# Side chains at the interface of a minibinder and a mussel lectin

The starting design is a 64-residue, three-helix minibinder that lays its first two helices against a C-type lectin domain-containing protein from Mytilus. All structures and binding outcomes here are computed, not measured.

Target sequence: MLIDFRYPGTTETTFVNTLGADVLPKVTITCGSGWDQFMRSCYHFQFEPKMTWNAAKTDCHRKGGFLVKIDNTVENWFLKSFMIVDKNPSHVWIGAHHSVQESRFIWESDNTMLTYTDWNPGEPNNSQGQEDCVHMSSSITYKWNDIRCSHTFSFICEKH

Starting binder: MEFSEMFREAIEFVIKKLKSRGFSKEEIEKIITELLGDLVEENGDLYKDLYKLLKEALKEIFKQ

Co-folded model of the target and the binder:
């Protein structure tokens, strides 16, 4: 698919297959300023200003993304490692929260149940019916913890 | 993409980030080994594979 957009978005490179063996570089999706590409996603690490979970969600949506959904060990390790070697924030919101409607933790971006998790031992410890949101905390090596959504923390946005 | 290929990309990203901040190859190796150690304590058989990936990525990125 040809996409008519420019840096800091992407540089369009059309496949040109003539009778020769020349192969032009494929179009790569650049994440744009303030976003870092890993695999097929772009990530924005918002260290400041800190926001409540709902404000962070809204801010990620405004930026064209969503609060990060962590699908596997590699993604989790990448995010933790990036934070540790960059600003090492004390707390970071991710896209998981307790849905009263579903009576379980879900990803806000697509309303799916958590399958991969990295809970701190003993978590989640939330009582049902309360609004709980999930953050990673440097004091527990960025394992996951549930906490009141009204705290103001750094956060990570993701987009495709 | 294979699991090991995904980890290689993550390791390379962190190496490049640290290198851009002026860390030496030896310093980066120590930092990432520690980061991998946190992961490996939960999966001991993974360590040898990931450490091999780290060494290969360092060699490639620090060519010269």
């Amino acid at each position: 698919m040809l996409i008519d957009f420019r840096y800091p978005g992407t540089t369009e490179t059309t496949f040109v297959n003539t009778l020769g063996a020349d192969v032009l570089p494929k179009v790569t999706i650049t994440c744009g300023s303030g976003w870092d590409q890993f695999m097929r996603s772009c990530y924005h690490f918002q260290f400041e200003p800190k926001m409540t979970w709902n404000a962070a969600k809204t801010d990620c949506h405004r930026k064209g993304g969503f609060l990060v959904k962590i699908d596997n060990t590699v993604e989790n390790w990448f995010l933790k490692s990036f934070m540790i070697v960059d600003k090492n924030p004390s707390h970071v919101w991710i896209g998981a929260h307790h849905s009263v409607q579903e009576s379980r933790f879900i990803w806000e971006s697509d309303n799916t149940m958590l399958t991969y998790t990295d809970w701190n031992p003993g978590e989640p410890n939330n009582s049902q019916g309360q609004e709980d949101c999930v953050h990673m905390s440097s004091s527990i090596t960025y394992k996951w913890n549930d906490i009141r959504c009204s705290h103001t923390f750094s956060f990570i946005c993701e987009k495709h | 993409m294979e699991f090991s290929e995904m980890f290689r990309e993550a390791i390379e990203f962190v190496i490049k980030k640290l290198k851009s901040r002026g860390f030496s190859k030896e310093e980066i190796e120590k930092i990432i080994t520690e980061l991998l150690g946190d992961l490996v304590e939960e999966n001991g058989d993974l360590y040898k594979d990931l450490y091999k990936l780290l060494k290969e990525a360092l060699k490639e990125i620090f060519k010269q």

Binder helix 1 runs from target Phe38 and Met39 along the target helix bearing Val74, Trp77 and Phe82. Helix 2 meets Trp77 from the other side. Each mutant changes the binder and is compared with the parent sequence, the best design so far.

## Helix 1 and the aromatic patch

Problem. Binder Glu9 packs against target Phe38 and Met39 and hydrogen-bonds to the Met39 backbone. What does Glu9Leu do?

Solution. Predicted binding is about the same, so the parent sequence stays. Leucine only grazes both residues, while binder Phe7 reaches target Thr73. The hydrogen bond appears dispensable.

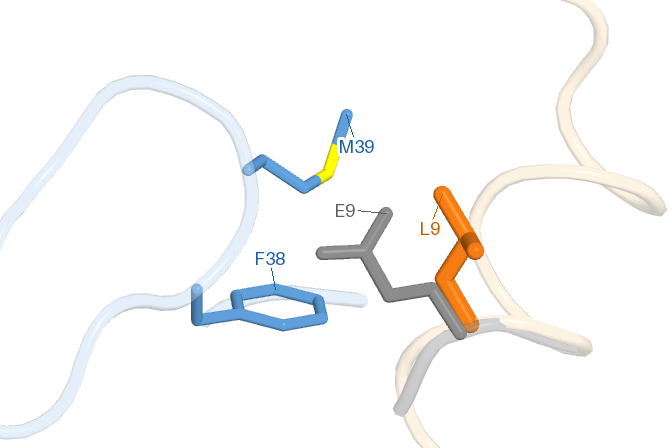
Glu9Leu by target Phe38 and Met39, with the old side chain gray, the new orange and target residues blue. The close-ups each come from a single predicted structure, whose polar contacts are dashed; only those that persist from model to model count as bonds in the text.

Problem. Binder Ala10 rests on target Phe38 and Trp77, Leu35 contacts target Trp77, Ser81 and Ile84, and Glu60 has no steady contact. How does Ala10Trp/Leu35Ile/Glu60Lys fare?

Solution. It is predicted to bind far worse. No reliable pose emerges. Crowding at position 10 is plausible, but no change is isolated.

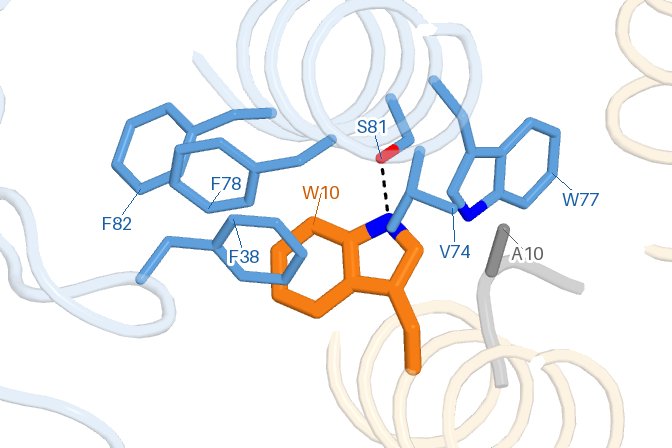
Ala10Trp near target Phe38, Trp77 and Phe78.

Problem. Binder Phe7 lies against target Val74 and Trp77. What follows from Phe7Glu?

Solution. The result is a large predicted loss. Glutamate keeps only the Val74 contact, probably a poor substitute for a ring on this nonpolar surface.

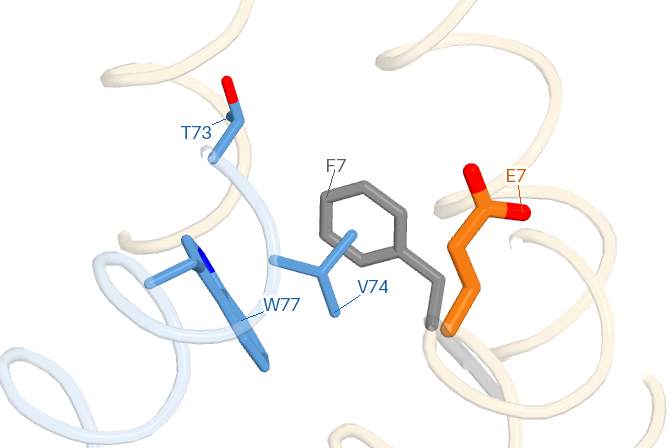
Phe7Glu beside target Val74 and Trp77.

Problem. Binder Ala10 touches target Phe38 and Trp77, while Lys52 and Glu60 in helix 3 lack steady contacts. What about Ala10Trp/Lys52Glu/Glu60Lys?

Solution. This is predicted to impair binding greatly. Trp10 adds contact with target Phe78 and a hydrogen bond to Ser81, but the binder shifts, losing the Glu9 hydrogen bond and Ile11's contact with target Trp77. Bulk may be displacing helix 1, though the charge swaps could contribute.

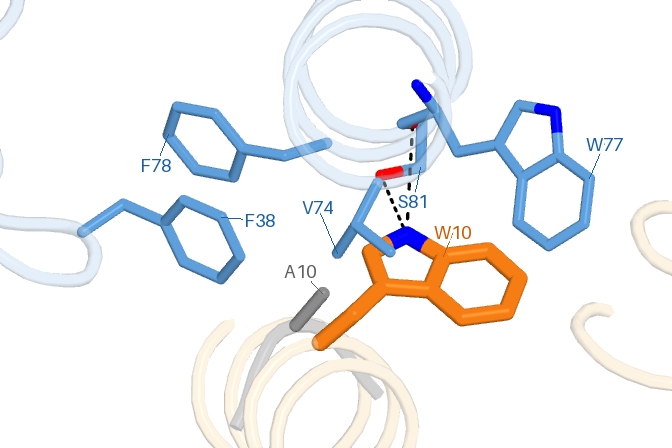
Ala10Trp among target Phe38, Trp77, Phe78 and Ser81.

Problem. What happens with Ala10Asp alone, against target Phe38 and Trp77?

Solution. The mutant is predicted to bind far more weakly, with no dependable pose. The site probably cannot accommodate a larger, charged group between aromatic rings.

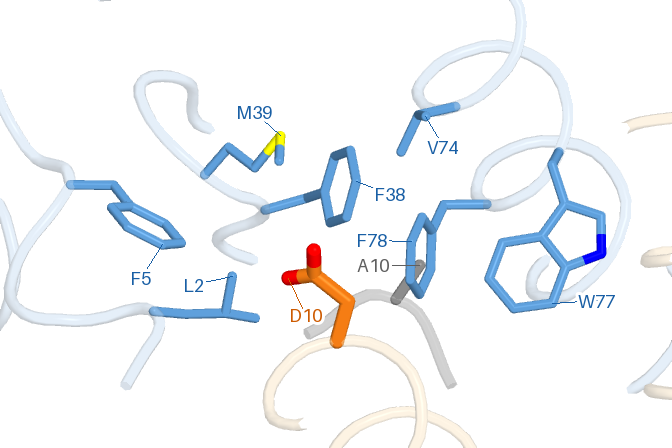
Ala10Asp near target Phe38, Trp77 and Phe78.

## Around target Trp77

Problem. Binder Leu36, in helix 2, packs against target Trp77. What is the effect of Leu36Lys?

Solution. A large predicted loss follows. Lysine finds no steady contact and the pose moves, breaking binder Lys17's salt bridge to target Asp86 and Leu35's backbone hydrogen bond to target Trp77. Leucine's nonpolar packing likely helps seat the binder.

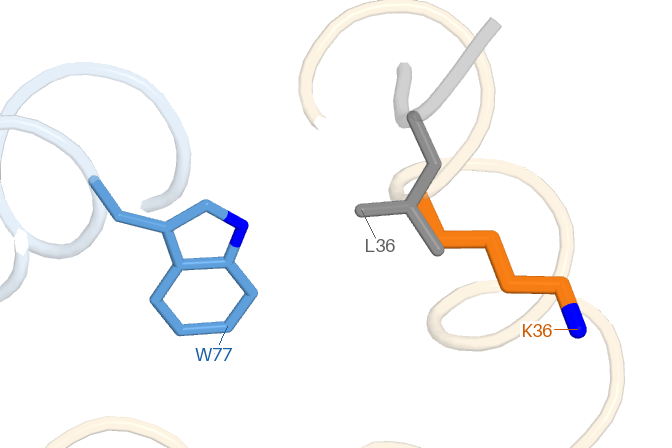
Leu36Lys beside target Trp77.

Problem. Binder Glu9 meets target Phe38 and Met39, while Ile11 and Leu36 touch target Trp77. How does Glu9Ile/Ile11Val/Leu36Phe compare?

Solution. It is predicted to bind worse. All three keep their packing partners, but position 9 loses its hydrogen bond. Binder Phe13 leaves target Asp36, and binder Asp38 pairs with target Lys80. These contacts single out no cause.

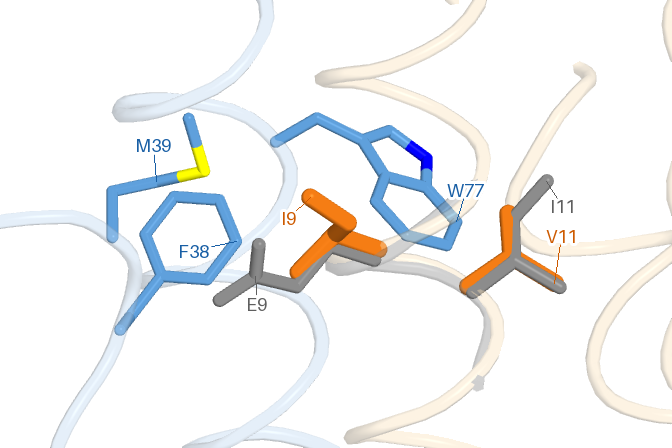
Glu9Ile and Ile11Val with target Phe38, Met39 and Trp77.

Problem. Binder Ala10 sits on target Phe38 and Trp77, Arg21 hydrogen-bonds to the target Val85 backbone, and Phe23 has no steady contact. What does Ala10Phe/Arg21Lys/Phe23Lys do?

Solution. It is predicted to bind far worse. In a different pose, Phe10 meets target Trp77, Phe78, Ser81 and Phe82, and Lys21 bonds to the Val85 and Asp86 backbones. The ring may not fit the original arrangement, although its effect is not isolated.

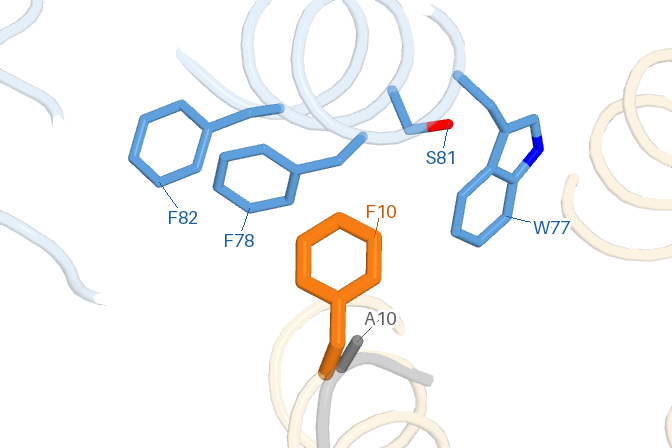
Ala10Phe by target Trp77, Phe78, Ser81 and Phe82, with the old binder overlaid on the new pose.

Problem. Binder Met1 touches target Met39, Leu36 touches target Trp77, and Leu39 touches target Thr73 and Trp77. What comes of Met1Tyr/Leu36Tyr/Leu39Lys?

Solution. The predicted loss is large, and no trustworthy pose is found. Replacing both leucines with more polar residues may disrupt the packing around Trp77.

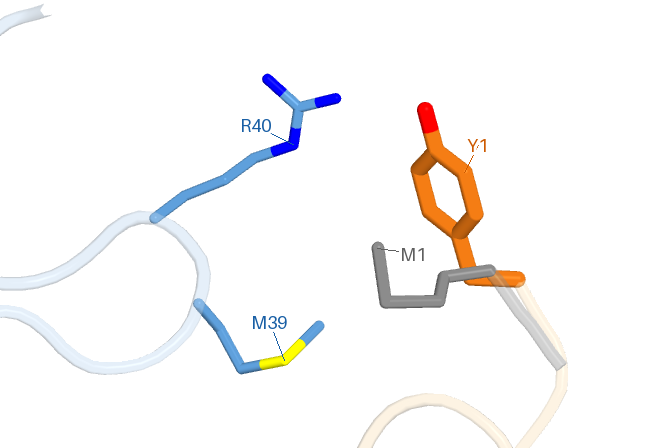
Met1Tyr near target Met39 and Arg40, overlaid on the parent's pose.

## The rim of the interface

Problem. Binder Phe13 contacts target Asp36, Phe78 and Phe82, while binder Asp38 and Glu60 have no steady partners. How does Phe13Ala/Asp38Gln/Glu60Lys fare?

Solution. It is predicted to bind better and becomes the parent sequence. Ala13 keeps target Phe78 and Phe82, Gln38 brushes target Ile84, and binder Val14 trades target Val85 for Phe82. Less bulk may let helix 1 settle, but removing two negative charges could also matter.

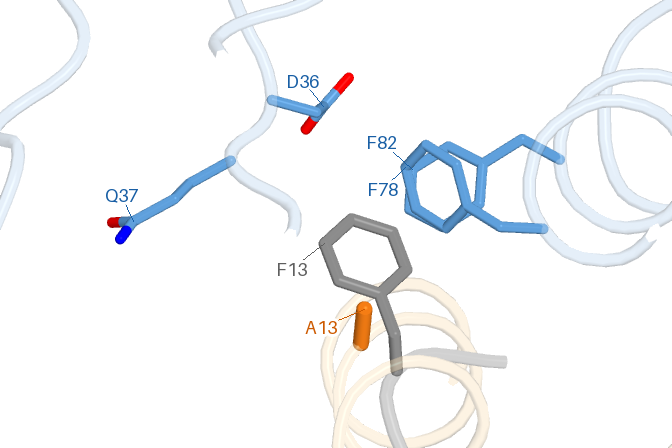
Phe13Ala near target Asp36, Phe78 and Phe82.

Problem. Binder Tyr47, in helix 3, has no steady target contact. What does Tyr47Phe do?

Solution. It is predicted to impair binding. Phe47 reaches target Ile3 and binder Glu42 pairs with target Lys80, but the pose shifts and binder Ile32 leaves target Trp77. The lost central packing may outweigh the additions.

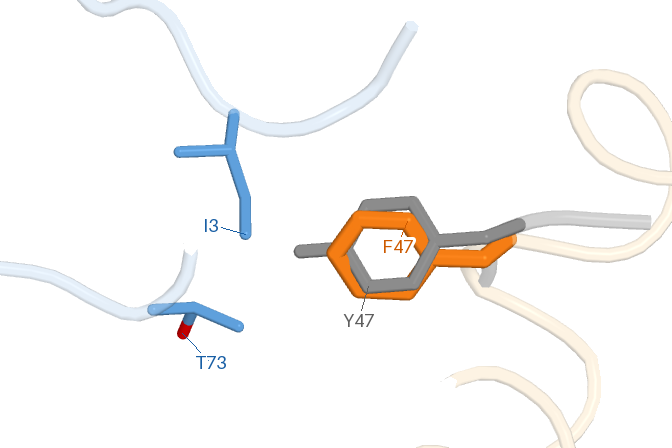
Tyr47Phe with target Ile3 and Thr73, the old binder overlaid on the new pose.

Problem. In the parent sequence, binder Leu39 touches target Trp77. What follows from Leu39Tyr?

Solution. This is a predicted gain, and the mutant becomes the parent sequence. Tyrosine spans target Thr73 and Trp77, and binder Glu42 forms a salt bridge with target Lys80. A ring with a polar tip may suit this partly polar edge.

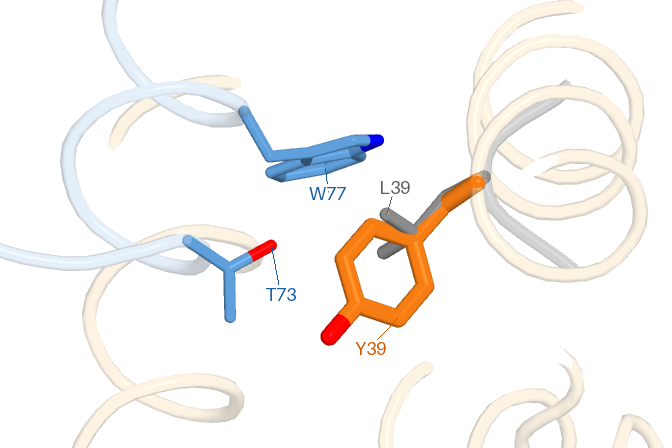
Leu39Tyr beside target Thr73 and Trp77.

## Along both contact helices

Problem. Binder Val14 packs against target Trp77 and Phe82. What happens with Val14Lys?

Solution. The mutant is predicted to bind far more weakly and has no reliable pose. A long, charged side chain probably fits poorly between these rings.

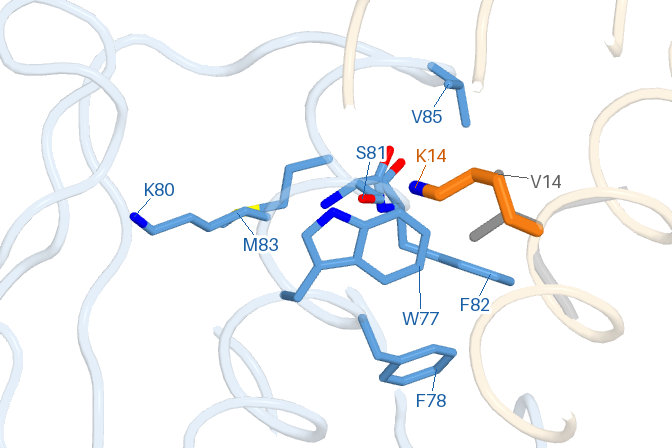
Val14Lys near target Trp77 and Phe82, overlaid on the parent's pose.

Problem. Binder Ala10 touches target Phe38 and Trp77. Lys17 and Arg21 now both pair with target Asp86, also contacting Phe82 and Val85 respectively. What about Ala10Gln/Lys17Thr/Arg21Glu?

Solution. A large predicted loss results, without a credible pose. Crowding at position 10, lost salt bridges and repulsion from target Asp86 could each contribute.

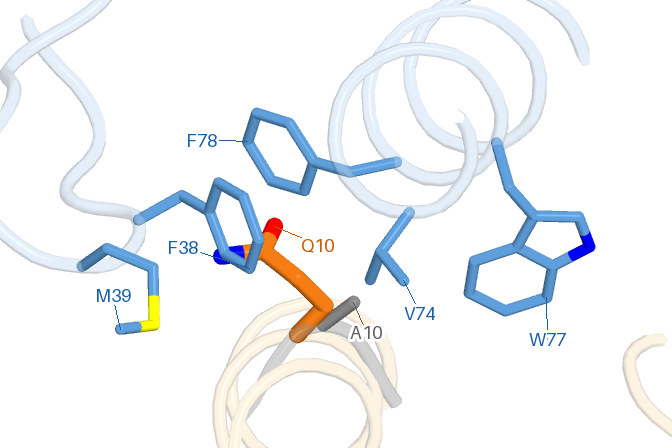
Ala10Gln near target Phe38 and Trp77, overlaid on the parent's pose.

Problem. Binder Tyr39 lies on target Thr73 and Trp77. What is the effect of Tyr39Phe?

Solution. It is predicted to bind far worse. The ring keeps both partners, but the pose shifts and binder Ile32 loses target Trp77. The hydroxyl seems important to the ring's fit, though no hydrogen bond to the target explains why.

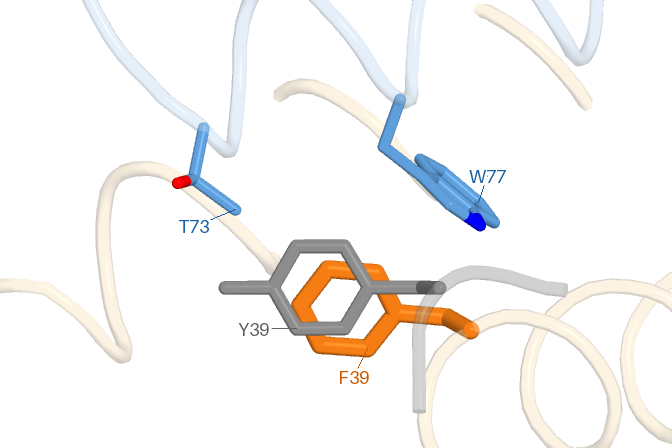
Tyr39Phe by target Thr73 and Trp77, with the old binder overlaid on the new pose.

Problem. Binder Phe3 and Phe7 cover target Val74, Phe7 and Leu35 touch target Trp77, and Leu35 also meets target Ser81 and Ile84. How does Phe3His/Phe7Asn/Leu35Glu compare?

Solution. It is predicted to impair binding severely. The binder moves, His3 loses contact, Asn7 only skims Val74, and Glu35 keeps just Ser81, with a hydrogen bond. That bond probably cannot repay so much lost nonpolar packing.

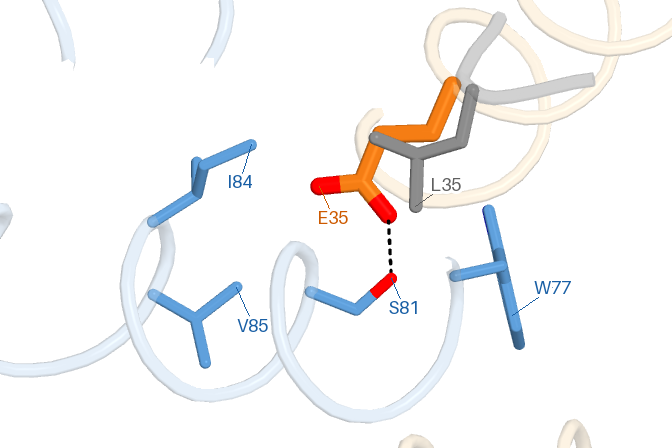
Leu35Glu near target Trp77, Ser81 and Ile84.

Problem. Binder Met1, just before helix 1, rests on target Met39. What does Met1Tyr do alone?

Solution. Predicted binding is essentially unchanged, and the parent sequence stays. Tyrosine keeps the contact, suggesting that the leucine changes caused the loss with Met1Tyr/Leu36Tyr/Leu39Lys.

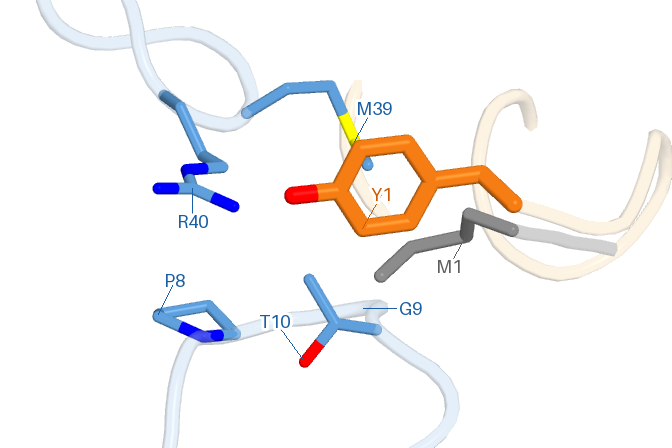
Met1Tyr beside target Met39 and Arg40.

Problem. Binder Phe3 touches target Val74, Ala10 touches target Phe38 and Trp77, and Glu42 pairs with target Lys80. What comes of Phe3Val/Ala10Val/Glu42Trp?

Solution. The mutant is predicted to bind far worse. Val3 and Trp42 make no steady contact. Val10 adds target Phe78 and binder Tyr39 reaches target Lys80, but the shifted binder loosens its hold on target Met39 and Val74. Even valine may be too large here, though the other changes share suspicion.

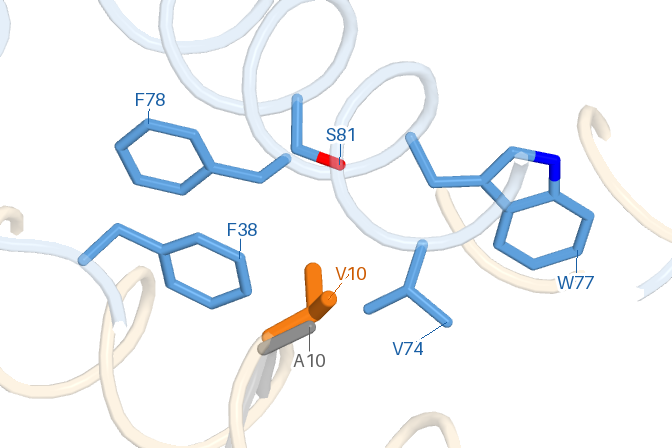
Ala10Val by target Phe38, Trp77 and Phe78, with the old binder overlaid on the new pose.

Problem. Binder Lys17 contacts target Phe82 and Asp86, Leu35 meets target Trp77, Ser81 and Ile84, and Asn43 grazes target Thr73. How does Lys17Phe/Leu35Val/Asn43Ser fare?

Solution. There is a large predicted loss. Phe17 adds target Val85 but cannot form the salt bridge, Val35 keeps its neighbours without the backbone hydrogen bond, and Ser43 loses contact. The pose shifts, pulling binder Val14 off target Trp77 and Phe82. Lost polar anchors may be responsible.

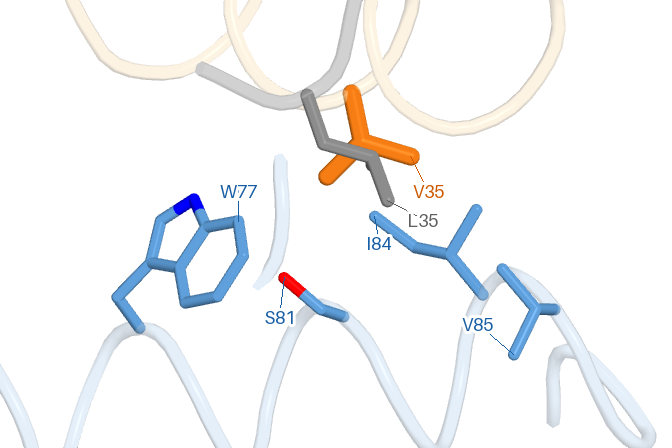
Leu35Val near target Trp77, Ser81 and Ile84.

## What the target wants

The best design carries Phe13Ala/Asp38Gln/Leu39Tyr/Glu60Lys and is predicted to bind far more tightly than the start, with a confidently modelled interface.

Final binder: MEFSEMFREAIEAVIKKLKSRGFSKEEIEKIITELLGQYVEENGDLYKDLYKLLKEALKKIFKQ

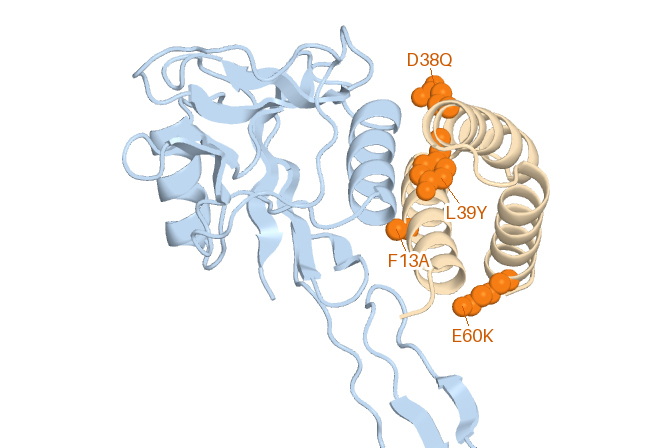
The final complex, with the target pale blue, the binder pale orange and side chains differing from the start as orange spheres.

The predictions favor a nonpolar collar around target Trp77, formed by binder Phe7, Ala10, Ile11, Val14, Ile32, Leu35 and Leu36, with Phe3 covering target Val74. Position 10 is best left as alanine, and position 39 prefers tyrosine to leucine or phenylalanine. At the rim, the favored design has positive residues at 17 and 21 facing target Asp86, and Glu42 facing target Lys80. Alanine at 13 is supported only alongside Gln38 and Lys60, while positions 1 and 9 each tolerate a substitution.

The predictions argue against charges at 7, 10, 14 or 36, bulk at 10, and removing the hydroxyl of Tyr39 or Tyr47. They also discourage adding contacts at the cost of shifting the helices around target Trp77.